Antibody Fv variants against a DUF910 family protein

The starting design was a 239-residue antibody Fv, modelled against a largely helical face of a DUF910 family protein from the Terrabacteria group. All structures and outcomes described here were computed, and none was measured in an experiment.

Target sequence: MSRKINNFYDVQQLLKSYGFLIYFKNPEDMYEMIQQEISSLYQYELLSKEEYLKCTLIINQRRNEQK

Starting design: VH: EVQLVESGGGLVQPGGSLRLSCAASGFTFSPAFMNWVRQAPGKGLEWVGEILILSNSYTTHYAESVKGRFTISRDDSKNSLYLQMNSLKTEDTAVYYCARLAIVYDSDTDTYHFDIPWGQGTTVTVSS VL: DIVMTQTPLSLSVTPGQPASISCKSSQSLLDENGDIQLNWVLQKPGQSPQRLIYEASKRDSGVPDRFSGSGSGTDFTLKISRVEAEDVGVYYCMQTKDVLTFGQGTKLEIK

This is the structural model for those sequences.
Amino acid sequence: MSRKINNFYDVQQLLKSYGFLIYFKNPEDMYEMIQQEISSLYQYELLSKEEYLKCTLIINQRRNEQK
Amino acid sequence: EVQLVESGGGLVQPGGSLRLSCAASGFTFSPAFMNWVRQAPGKGLEWVGEILILSNSYTTHYAESVKGRFTISRDDSKNSLYLQMNSLKTEDTAVYYCARLAIVYDSDTDTYHFDIPWGQGTTVTVSS
Amino acid sequence: DIVMTQTPLSLSVTPGQPASISCKSSQSLLDENGDIQLNWVLQKPGQSPQRLIYEASKRDSGVPDRFSGSGSGTDFTLKISRVEAEDVGVYYCMQTKDVLTFGQGTKLEIK
């Protein structure tokens, strides 16, 4: 599967494609859950090392922007 | 500027132990996979091991040649990477480098890719 | 582990002439996102390794355009269009698809 992960929207679409529902009232809980699911995809070899680290960077950047 | 500074190298007898440190600055340390790479005198580069990040429970992986003898750890609050070397052998004689594996944004191509900065190395000599 | 095989192991080049170094991997270096996880690294005498090329063909910042990389899958080439005295050192291919592994190195010398 060829995919582009360039922004937070792309991270959300990636998770949605695996059936994860991104719906949280508390933003910090949302970012924590997104990171946990991304880590699970990497653990099960569904993400490349580059993709995993890219998602992690994007999540952290978004978390910092919302503060 | 990105800086990785190794320390703790020295002369040690076979069977001995040594602890190396790598002090990191100029980047966010906690979301980076960290690696140890070594180079024996007159030889090529050999991967020693890696340590992942908190979201991976700091999982470590090692080259077969060092497994069971070397332990990698990190302290994200101190921006530091460590290599504990036990049961040292003469074949462990090398310059030891720490290396960061992290993602950077390239504004020219509007893309993300790996960045792999290296430290200057610290020398370990295992000799009787 | 992904085995990286480099040829030649030593290369002696007249200044101003081209040089070419080959690297072959035991597995495809194309990852799931379509990026090729092959890097070329130069270690100048007495220095730490420094990356020249990433993703098989992309030059790192500050690398002269006389350096070019090509290849896909398992077969890769680094070319230097005109070798200069500052290019001496040992060239390694290195993969980042899995745990880091390196080719044996190619020592470039000026004759």
């Amino acid at each position: 599967m060829s995919r582009k992960i360039n922004n937070f929207y792309d991270v959300q679409q990636l998770l949605k494609s695996y059936g994860f529902l991104i719906y949280f009232k508390n933003p910090e809980d949302m970012y924590e859950m997104i990171q946990q699911e991304i880590s699970s995809l990497y653990q099960y070899e569904l993400l490349s090392k580059e993709e995993y680290l890219k998602c992690t960077l994007i999540i952290n950047q978004r978390r910092n922007e919302q503060k | 500027e990105v800086q990785l500074v190794e320390s703790g190298g020295g002369l040690v007898q076979p069977g001995g132990s040594l602890r190396l440190s790598c002090a990191a600055s100029g980047f966010t340390f906690s979301p980076a996979f960290m690696n140890w790479v070594r180079q024996a005198p007159g030889k090529g580069l050999e991967w020693v091991g890696e340590i992942l990040i908190l979201s991976n429970s700091y999982t470590t992986h090692y080259a077969e040649s060092v497994k069971g003898r070397f332990t990698i750890s990190r302290d994200d609050s101190k921006n530091s990477l460590y290599l504990q070397m036990n049961s040292l052998k003469t074949e462990d004689t090398a310059v030891y480098y720490c290396a960061r594996l992290a993602i950077v944004y390239d504004s020219d191509t509007d893309t993300y890719h790996f960045d792999i900065p290296w430290g200057q190395g610290t020398t370990v000599t295992v000799s009787s | 582990d992904i085995v990286m095989t480099q040829t030649p192991l030593s290369l002696s080049v007249t200044p101003g002439q081209p040089a070419s170094i080959s690297c072959k991997s035991s597995q495809s270096l194309l990852d799931e996102n379509g990026d090729i996880q092959l890097n070329w690294v130069l270690q100048k005498p007495g220095q730490s390794p420094q990356r020249l090329i990433y993703e098989a063909s992309k030059r790192d910042s500050g690398v002269p355009d006389r350096f070019s990389g090509s290849g896909s899958g398992t077969d890769f080439t680094l070319k230097i269009s005109r070798v200069e005295a500052e290019d001496v050192g040992v060239y390694y291919c290195m993969q980042t698809k899995d745990v880091l592994t390196f080719g044996q190195g190619t020592k470039l010398e000026i004759k």

Binder residues carry the prefix H: (heavy) or L: (light) and are numbered sequentially along each chain; target residues have no prefix.

The heavy chain supplied most of the packing. H:F33 lay against Y42, K49, Y52 and L53, and CDR-H2 gathered around Y52. In CDR-H3, H:L101, H:I103, H:Y112 and H:F114 covered the helix from K49 to L57. The light chain was more polar: L:N33 and L:Q37 hydrogen-bonded to E50, while the acidic L:D31, L:D35 and L:E55 sat near the same carboxylate. Each candidate was made from the best design so far, and only improvements were carried forward.

Once L:K97Q was introduced, the Fv became a weaker predicted binder. The CDR-L3 lysine had only grazed K49, and the variant could not be placed reliably, so the contacts did not explain the loss.

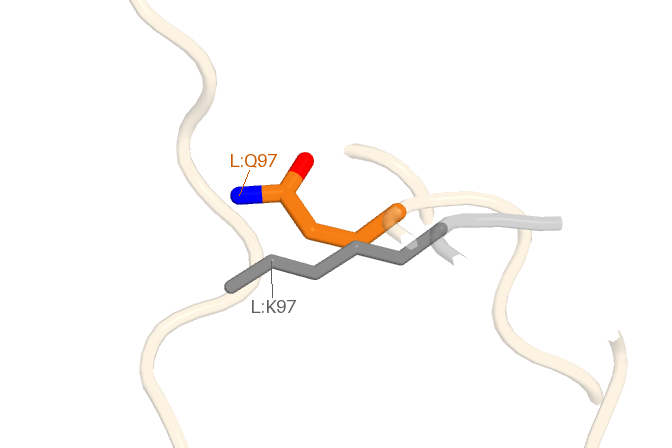
Close-up of L:K97Q, with the old side chain gray and the new one orange; target residues, blue in close-ups, are too distant to be drawn here. Each close-up shows one of several predicted models, with close polar atoms joined by dashes; the text goes by what most predictions agree on, which may be fewer bonds.

When H:I103M was introduced, binding was predicted to improve, and the change was kept. Methionine met the same residues as isoleucine: E50, L53, K54 and L57. Nearby, H:Y112 gained a hydrogen bond to the N6 backbone and contact with I58, although L:D31 lost its packing against S48. A flexible, unbranched side chain may have fitted the helix surface more closely.

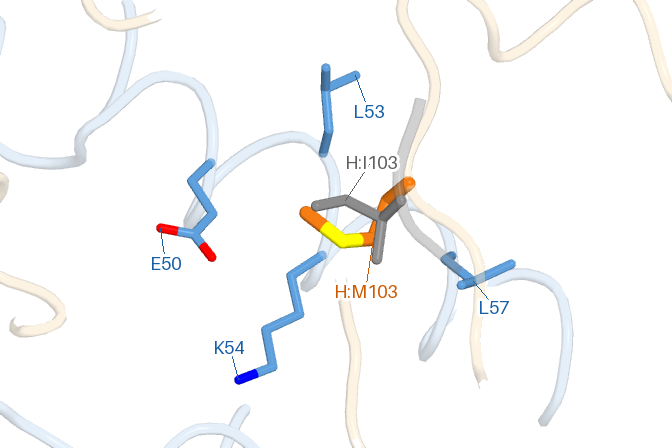
H:I103M with target residues E50, L53, K54 and L57.

The candidate H:M103A + L:E32S was predicted to bind more weakly than the best design so far. Alanine retained L53 and K54 but no longer reached E50 or L57. In CDR-L1, serine replaced an acid near E51 and hydrogen-bonded to E51 and the S48 backbone. H:Y112 exchanged its hydrogen bond to N6 for one to Q61, and the H:S55 backbone lost its bond to S39. Reduced packing was a plausible cause, but the two changes were not separated.

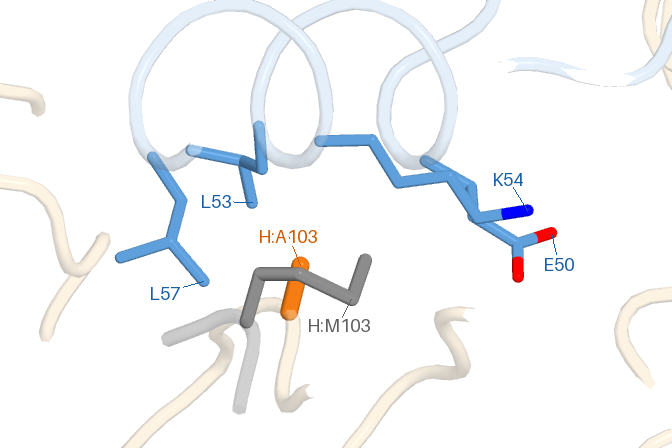
H:M103A with target residues E50, L53, K54 and L57.

Computed binding after L:L100F was worse than that of the best design so far. Neither side chain at this CDR-L3 position touched the target consistently. The L:D98 backbone lost its hydrogen bond to K49, while the L:N33 backbone gained one to S2, suggesting that the ring acted indirectly by shifting the loops.

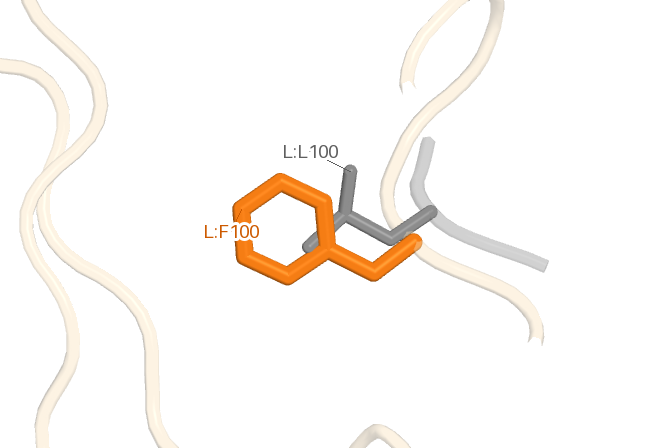
L:L100F, with no target residue near enough to be drawn.

Relative to the best design so far, L:E32Y was predicted to disfavor complex formation. Tyrosine rested against E51 where glutamate had presented a like charge, but H:Y112 lost its packing against N6. Any relief of repulsion may have been outweighed by the cost of accommodating the ring.

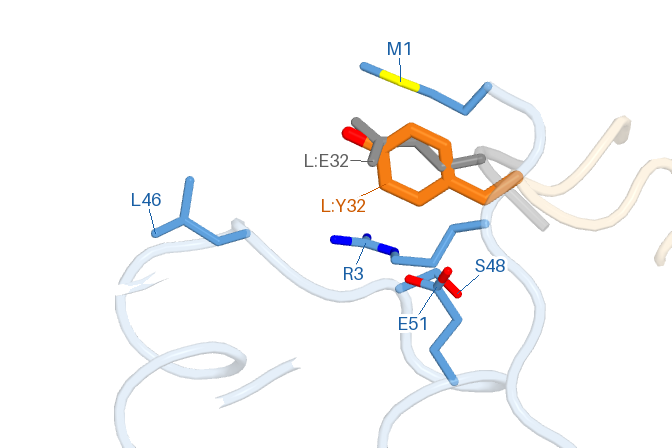
L:E32Y with target residues M1, R3, L46, S48 and E51.

For H:M103Y, the prediction was strongly unfavorable. Methionine had fitted among E50, L53, K54 and L57, whereas the tyrosine variant had no dependable binding geometry. The site probably could not accept a broad, rigid ring.

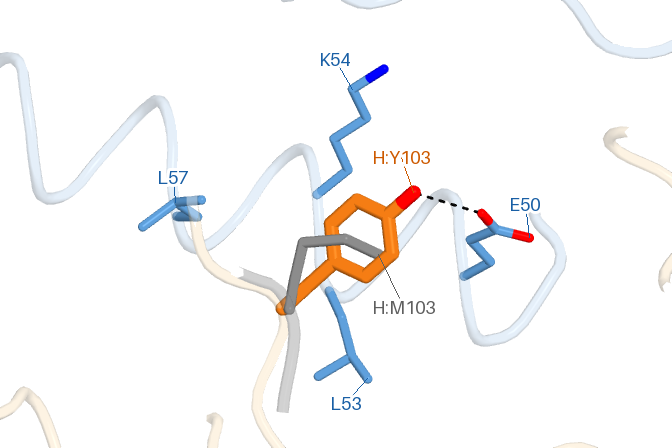
H:M103Y with target residues E50, L53, K54 and L57.

With H:Y105T in place, the Fv became a much weaker predicted binder. This CDR-H3 tyrosine had only brushed L57 and Q61, yet its replacement left the complex poorly defined. Such marginal contacts did not account for the loss; the ring may instead have supported the shape of the loop.

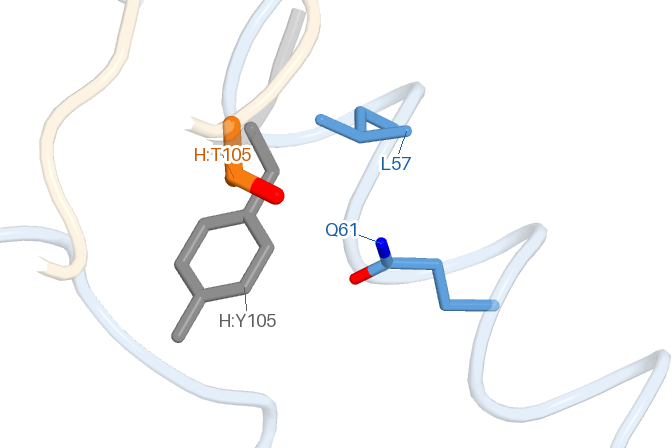
H:Y105T with target residues L57 and Q61.

When H:F33M was introduced, modelled binding weakened sharply. The CDR-H1 phenylalanine had spanned Y42, K49, Y52 and L53, and no reliable arrangement emerged with methionine. Hydrophobicity alone appeared insufficient where a flat ring had met both aromatic and aliphatic side chains.

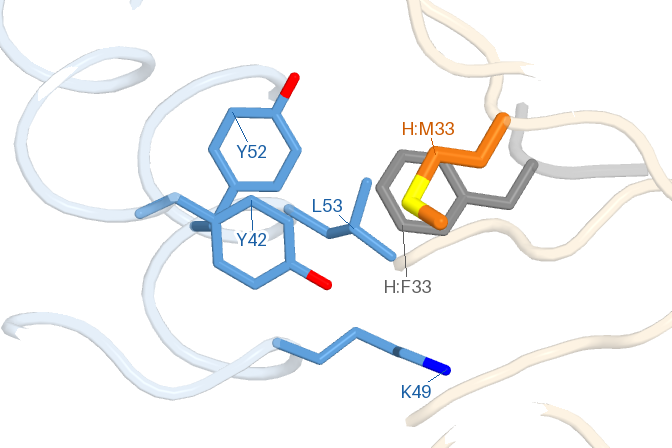
H:F33M with target residues Y42, K49, Y52 and L53.

The candidate H:F33Y + L:N33V was predicted to bind far more weakly than the best design so far. Tyrosine added a hydroxyl to the ring beside Y52 and L53, while valine could not reproduce the asparagine's hydrogen bond to E50. The new contacts were uncertain, and either change could have been responsible.

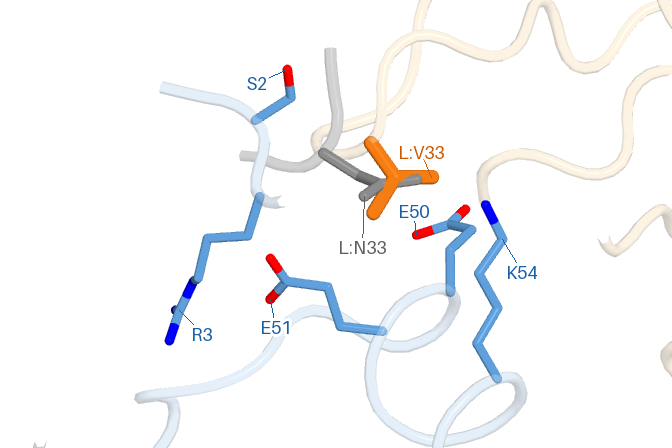
L:N33V with target residues S2, R3, E50, E51 and K54.

Predicted binding after L:D35F was worse than that of the best design so far. The CDR-L1 aspartate had lain against E50 despite their shared charge. Phenylalanine removed that charge but gave no trustworthy placement, hinting that a small polar residue mattered more here than the repulsion did.

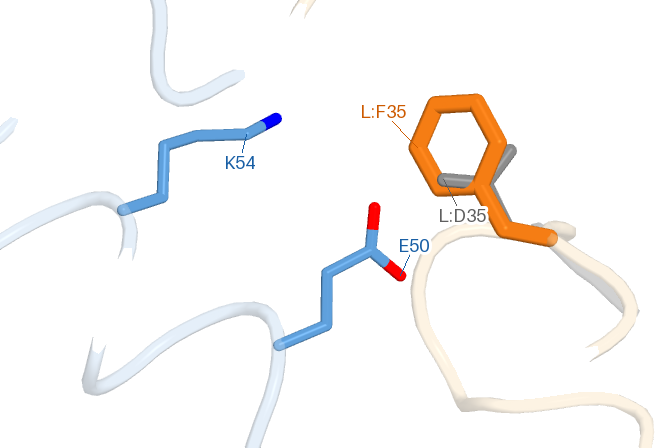
L:D35F with target residues E50 and K54.

Compared with the best design so far, H:N56L favored complex formation in the predictions and was retained alongside H:I103M. The CDR-H2 asparagine had touched only Y52, to which it hydrogen-bonded. Leucine gave up that bond but reached S39, Y42 and Q43 as well as Y52, while H:F33 lost contact with Y42. Broader nonpolar coverage seemed to be worth more than the polar interaction.

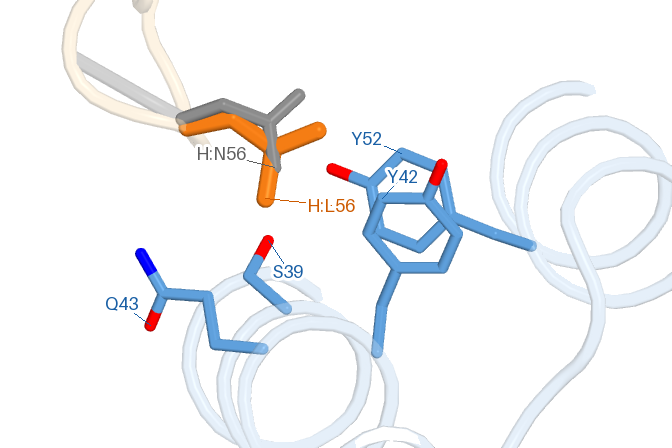
H:N56L with target residues S39, Y42, Q43 and Y52.

For H:Y112D + L:D98E, the computed effect was highly unfavorable. The tyrosine had contacted N6, K54, L57 and I58 and bonded to the N6 backbone, while L:D98 had bonded to K49 through its own backbone. Neither replacement could be positioned with confidence. Putting a short acid beside L57 and I58 was a likely liability, although its effect was not isolated.

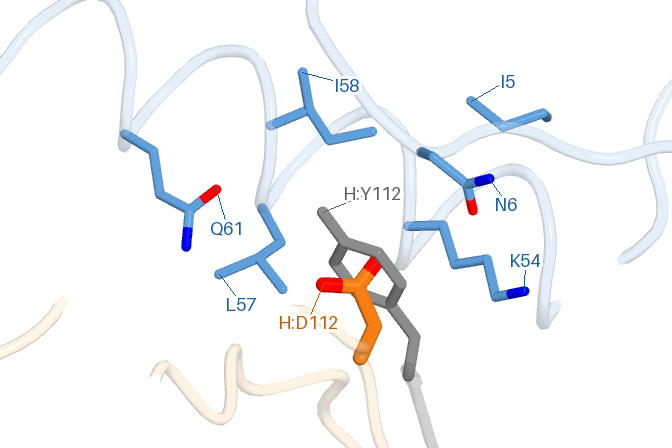
H:Y112D with target residues I5, N6, K54, L57, I58 and Q61.

Once L:N33T + L:E55Q was introduced, the Fv became a tighter predicted binder, and both changes were carried forward. Threonine preserved the hydrogen bond to E50 and the contact with E51, and added packing against E50. In CDR-L2, glutamine removed a negative charge near E50 while scarcely contacting it. L:D31 also settled against E50, and L:E32 packed against E51 without its earlier close approach of like charges. Closer fit and reduced repulsion may both have contributed.

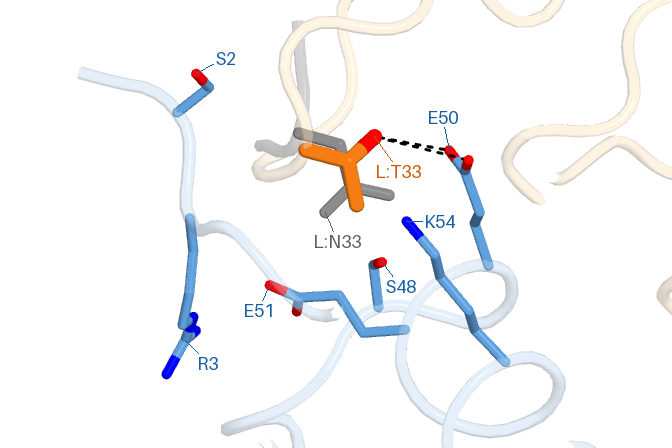
L:N33T with target residues S2, R3, S48, E50, E51 and K54.

When L:E32T was introduced, predicted binding stayed about the same, and the change was not kept. Both residues made a backbone-to-backbone hydrogen bond with R3. Threonine hydrogen-bonded to E51 where glutamate had packed against it, but L:D31 lost its packing with E50, so these effects may have cancelled.

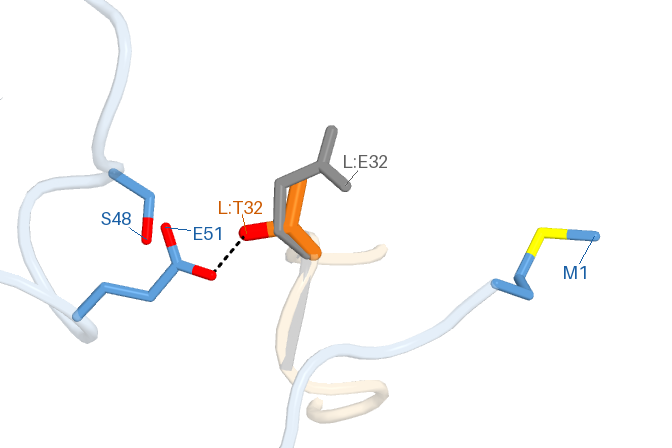
L:E32T with target residues M1, S48 and E51.

The candidate H:F33H + H:L56D was computed to bind much more weakly than the best design so far. Phenylalanine had covered K49, Y52 and L53, and leucine had covered S39, Y42, Q43 and Y52. With both replaced, the binding mode was unresolved. Making both partners of Y52 polar probably undermined this patch, though their separate effects were unknown.

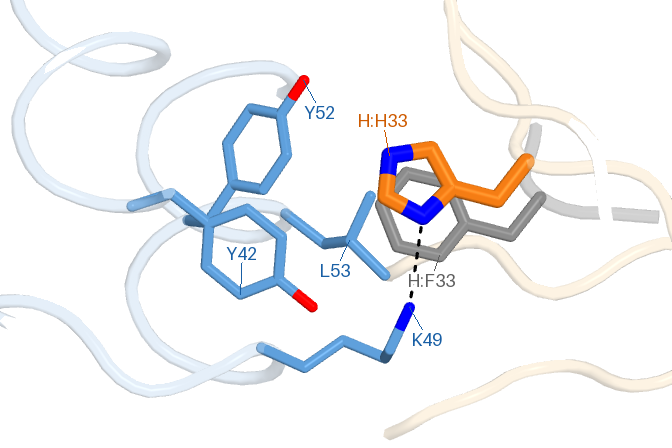
H:F33H with target residues Y42, K49, Y52 and L53.

Modelled binding after H:M103W was far worse than that of the best design so far. No well-defined contacts replaced those of methionine with E50, L53, K54 and L57. As with tyrosine, the result suggested too little room for an aromatic side chain.

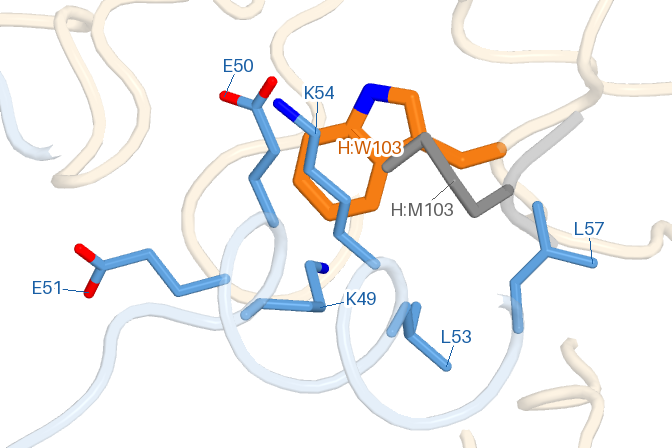
H:M103W, superimposed on the earlier design's pose, with target residues K49, E50, E51, L53, K54 and L57.

Relative to the best design so far, H:F33A was predicted to strongly disfavor complex formation. The variant could not be positioned reliably, and a methyl group was unlikely to fill the space the ring had occupied against K49, Y52 and L53.

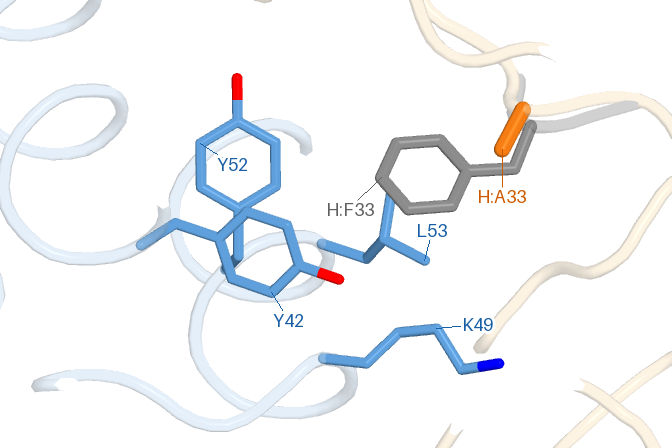
H:F33A, superimposed on the earlier design's pose, with target residues Y42, K49, Y52 and L53.

For L:D35R, the prediction was very unfavorable. Arginine kept the aspartate's contact with E50 and formed a salt bridge to it, but brought positive charge close to K54. L:D31 lost its hydrogen bond to S48 and its packing against E50, and L:E32 lost its backbone bond with R3. New bonds from the L:T33 backbone to S2 and the L:T96 backbone to K49 apparently did not compensate. Like phenylalanine, the larger residue may have disturbed the fit of CDR-L1.

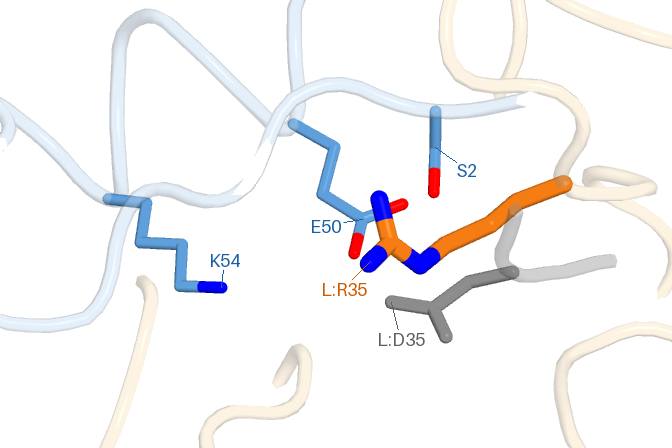
L:D35R with target residues S2, E50 and K54.

The best design overall carried H:I103M + H:N56L + L:N33T + L:E55Q. Its predicted binding was far better than that of the starting design, and its interface was modelled with moderate confidence.

Final design: VH: EVQLVESGGGLVQPGGSLRLSCAASGFTFSPAFMNWVRQAPGKGLEWVGEILILSLSYTTHYAESVKGRFTISRDDSKNSLYLQMNSLKTEDTAVYYCARLAMVYDSDTDTYHFDIPWGQGTTVTVSS VL: DIVMTQTPLSLSVTPGQPASISCKSSQSLLDETGDIQLNWVLQKPGQSPQRLIYQASKRDSGVPDRFSGSGSGTDFTLKISRVEAEDVGVYYCMQTKDVLTFGQGTKLEIK

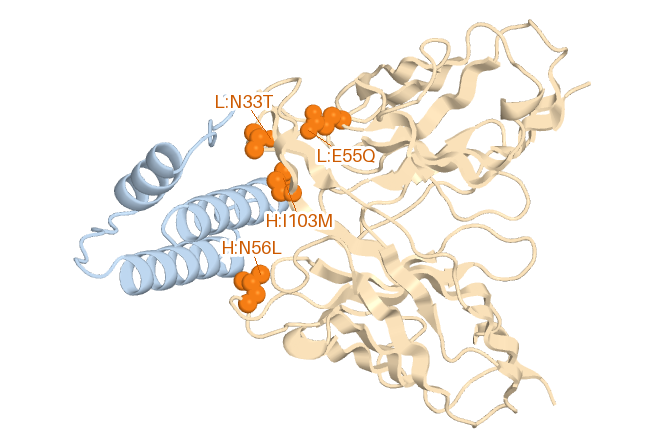
The whole final complex, with the target pale blue, the binder pale orange and side chains that differ from the start as orange spheres.

Taken together, the predictions favored well-fitted nonpolar packing along the helix from K49 to I58. This came from phenylalanine at H:33, flexible methionine at H:103 and leucine at H:56, which extended coverage to S39, Y42 and Q43. Tyrosine was preferred to threonine at H:105 and was probably important at H:112, while H:I53, H:L101 and H:F114 added packing but were never varied. Around E50 and E51, the predictions favored polar residues, with threonine at L:33 paired with neutral glutamine at L:55, and the small aspartate retained at L:35. They argued against aromatic rings at H:103, L:32 and L:100, replacement of H:F33 or L:K97, and large residues at L:35, even one that offered a salt bridge to E50.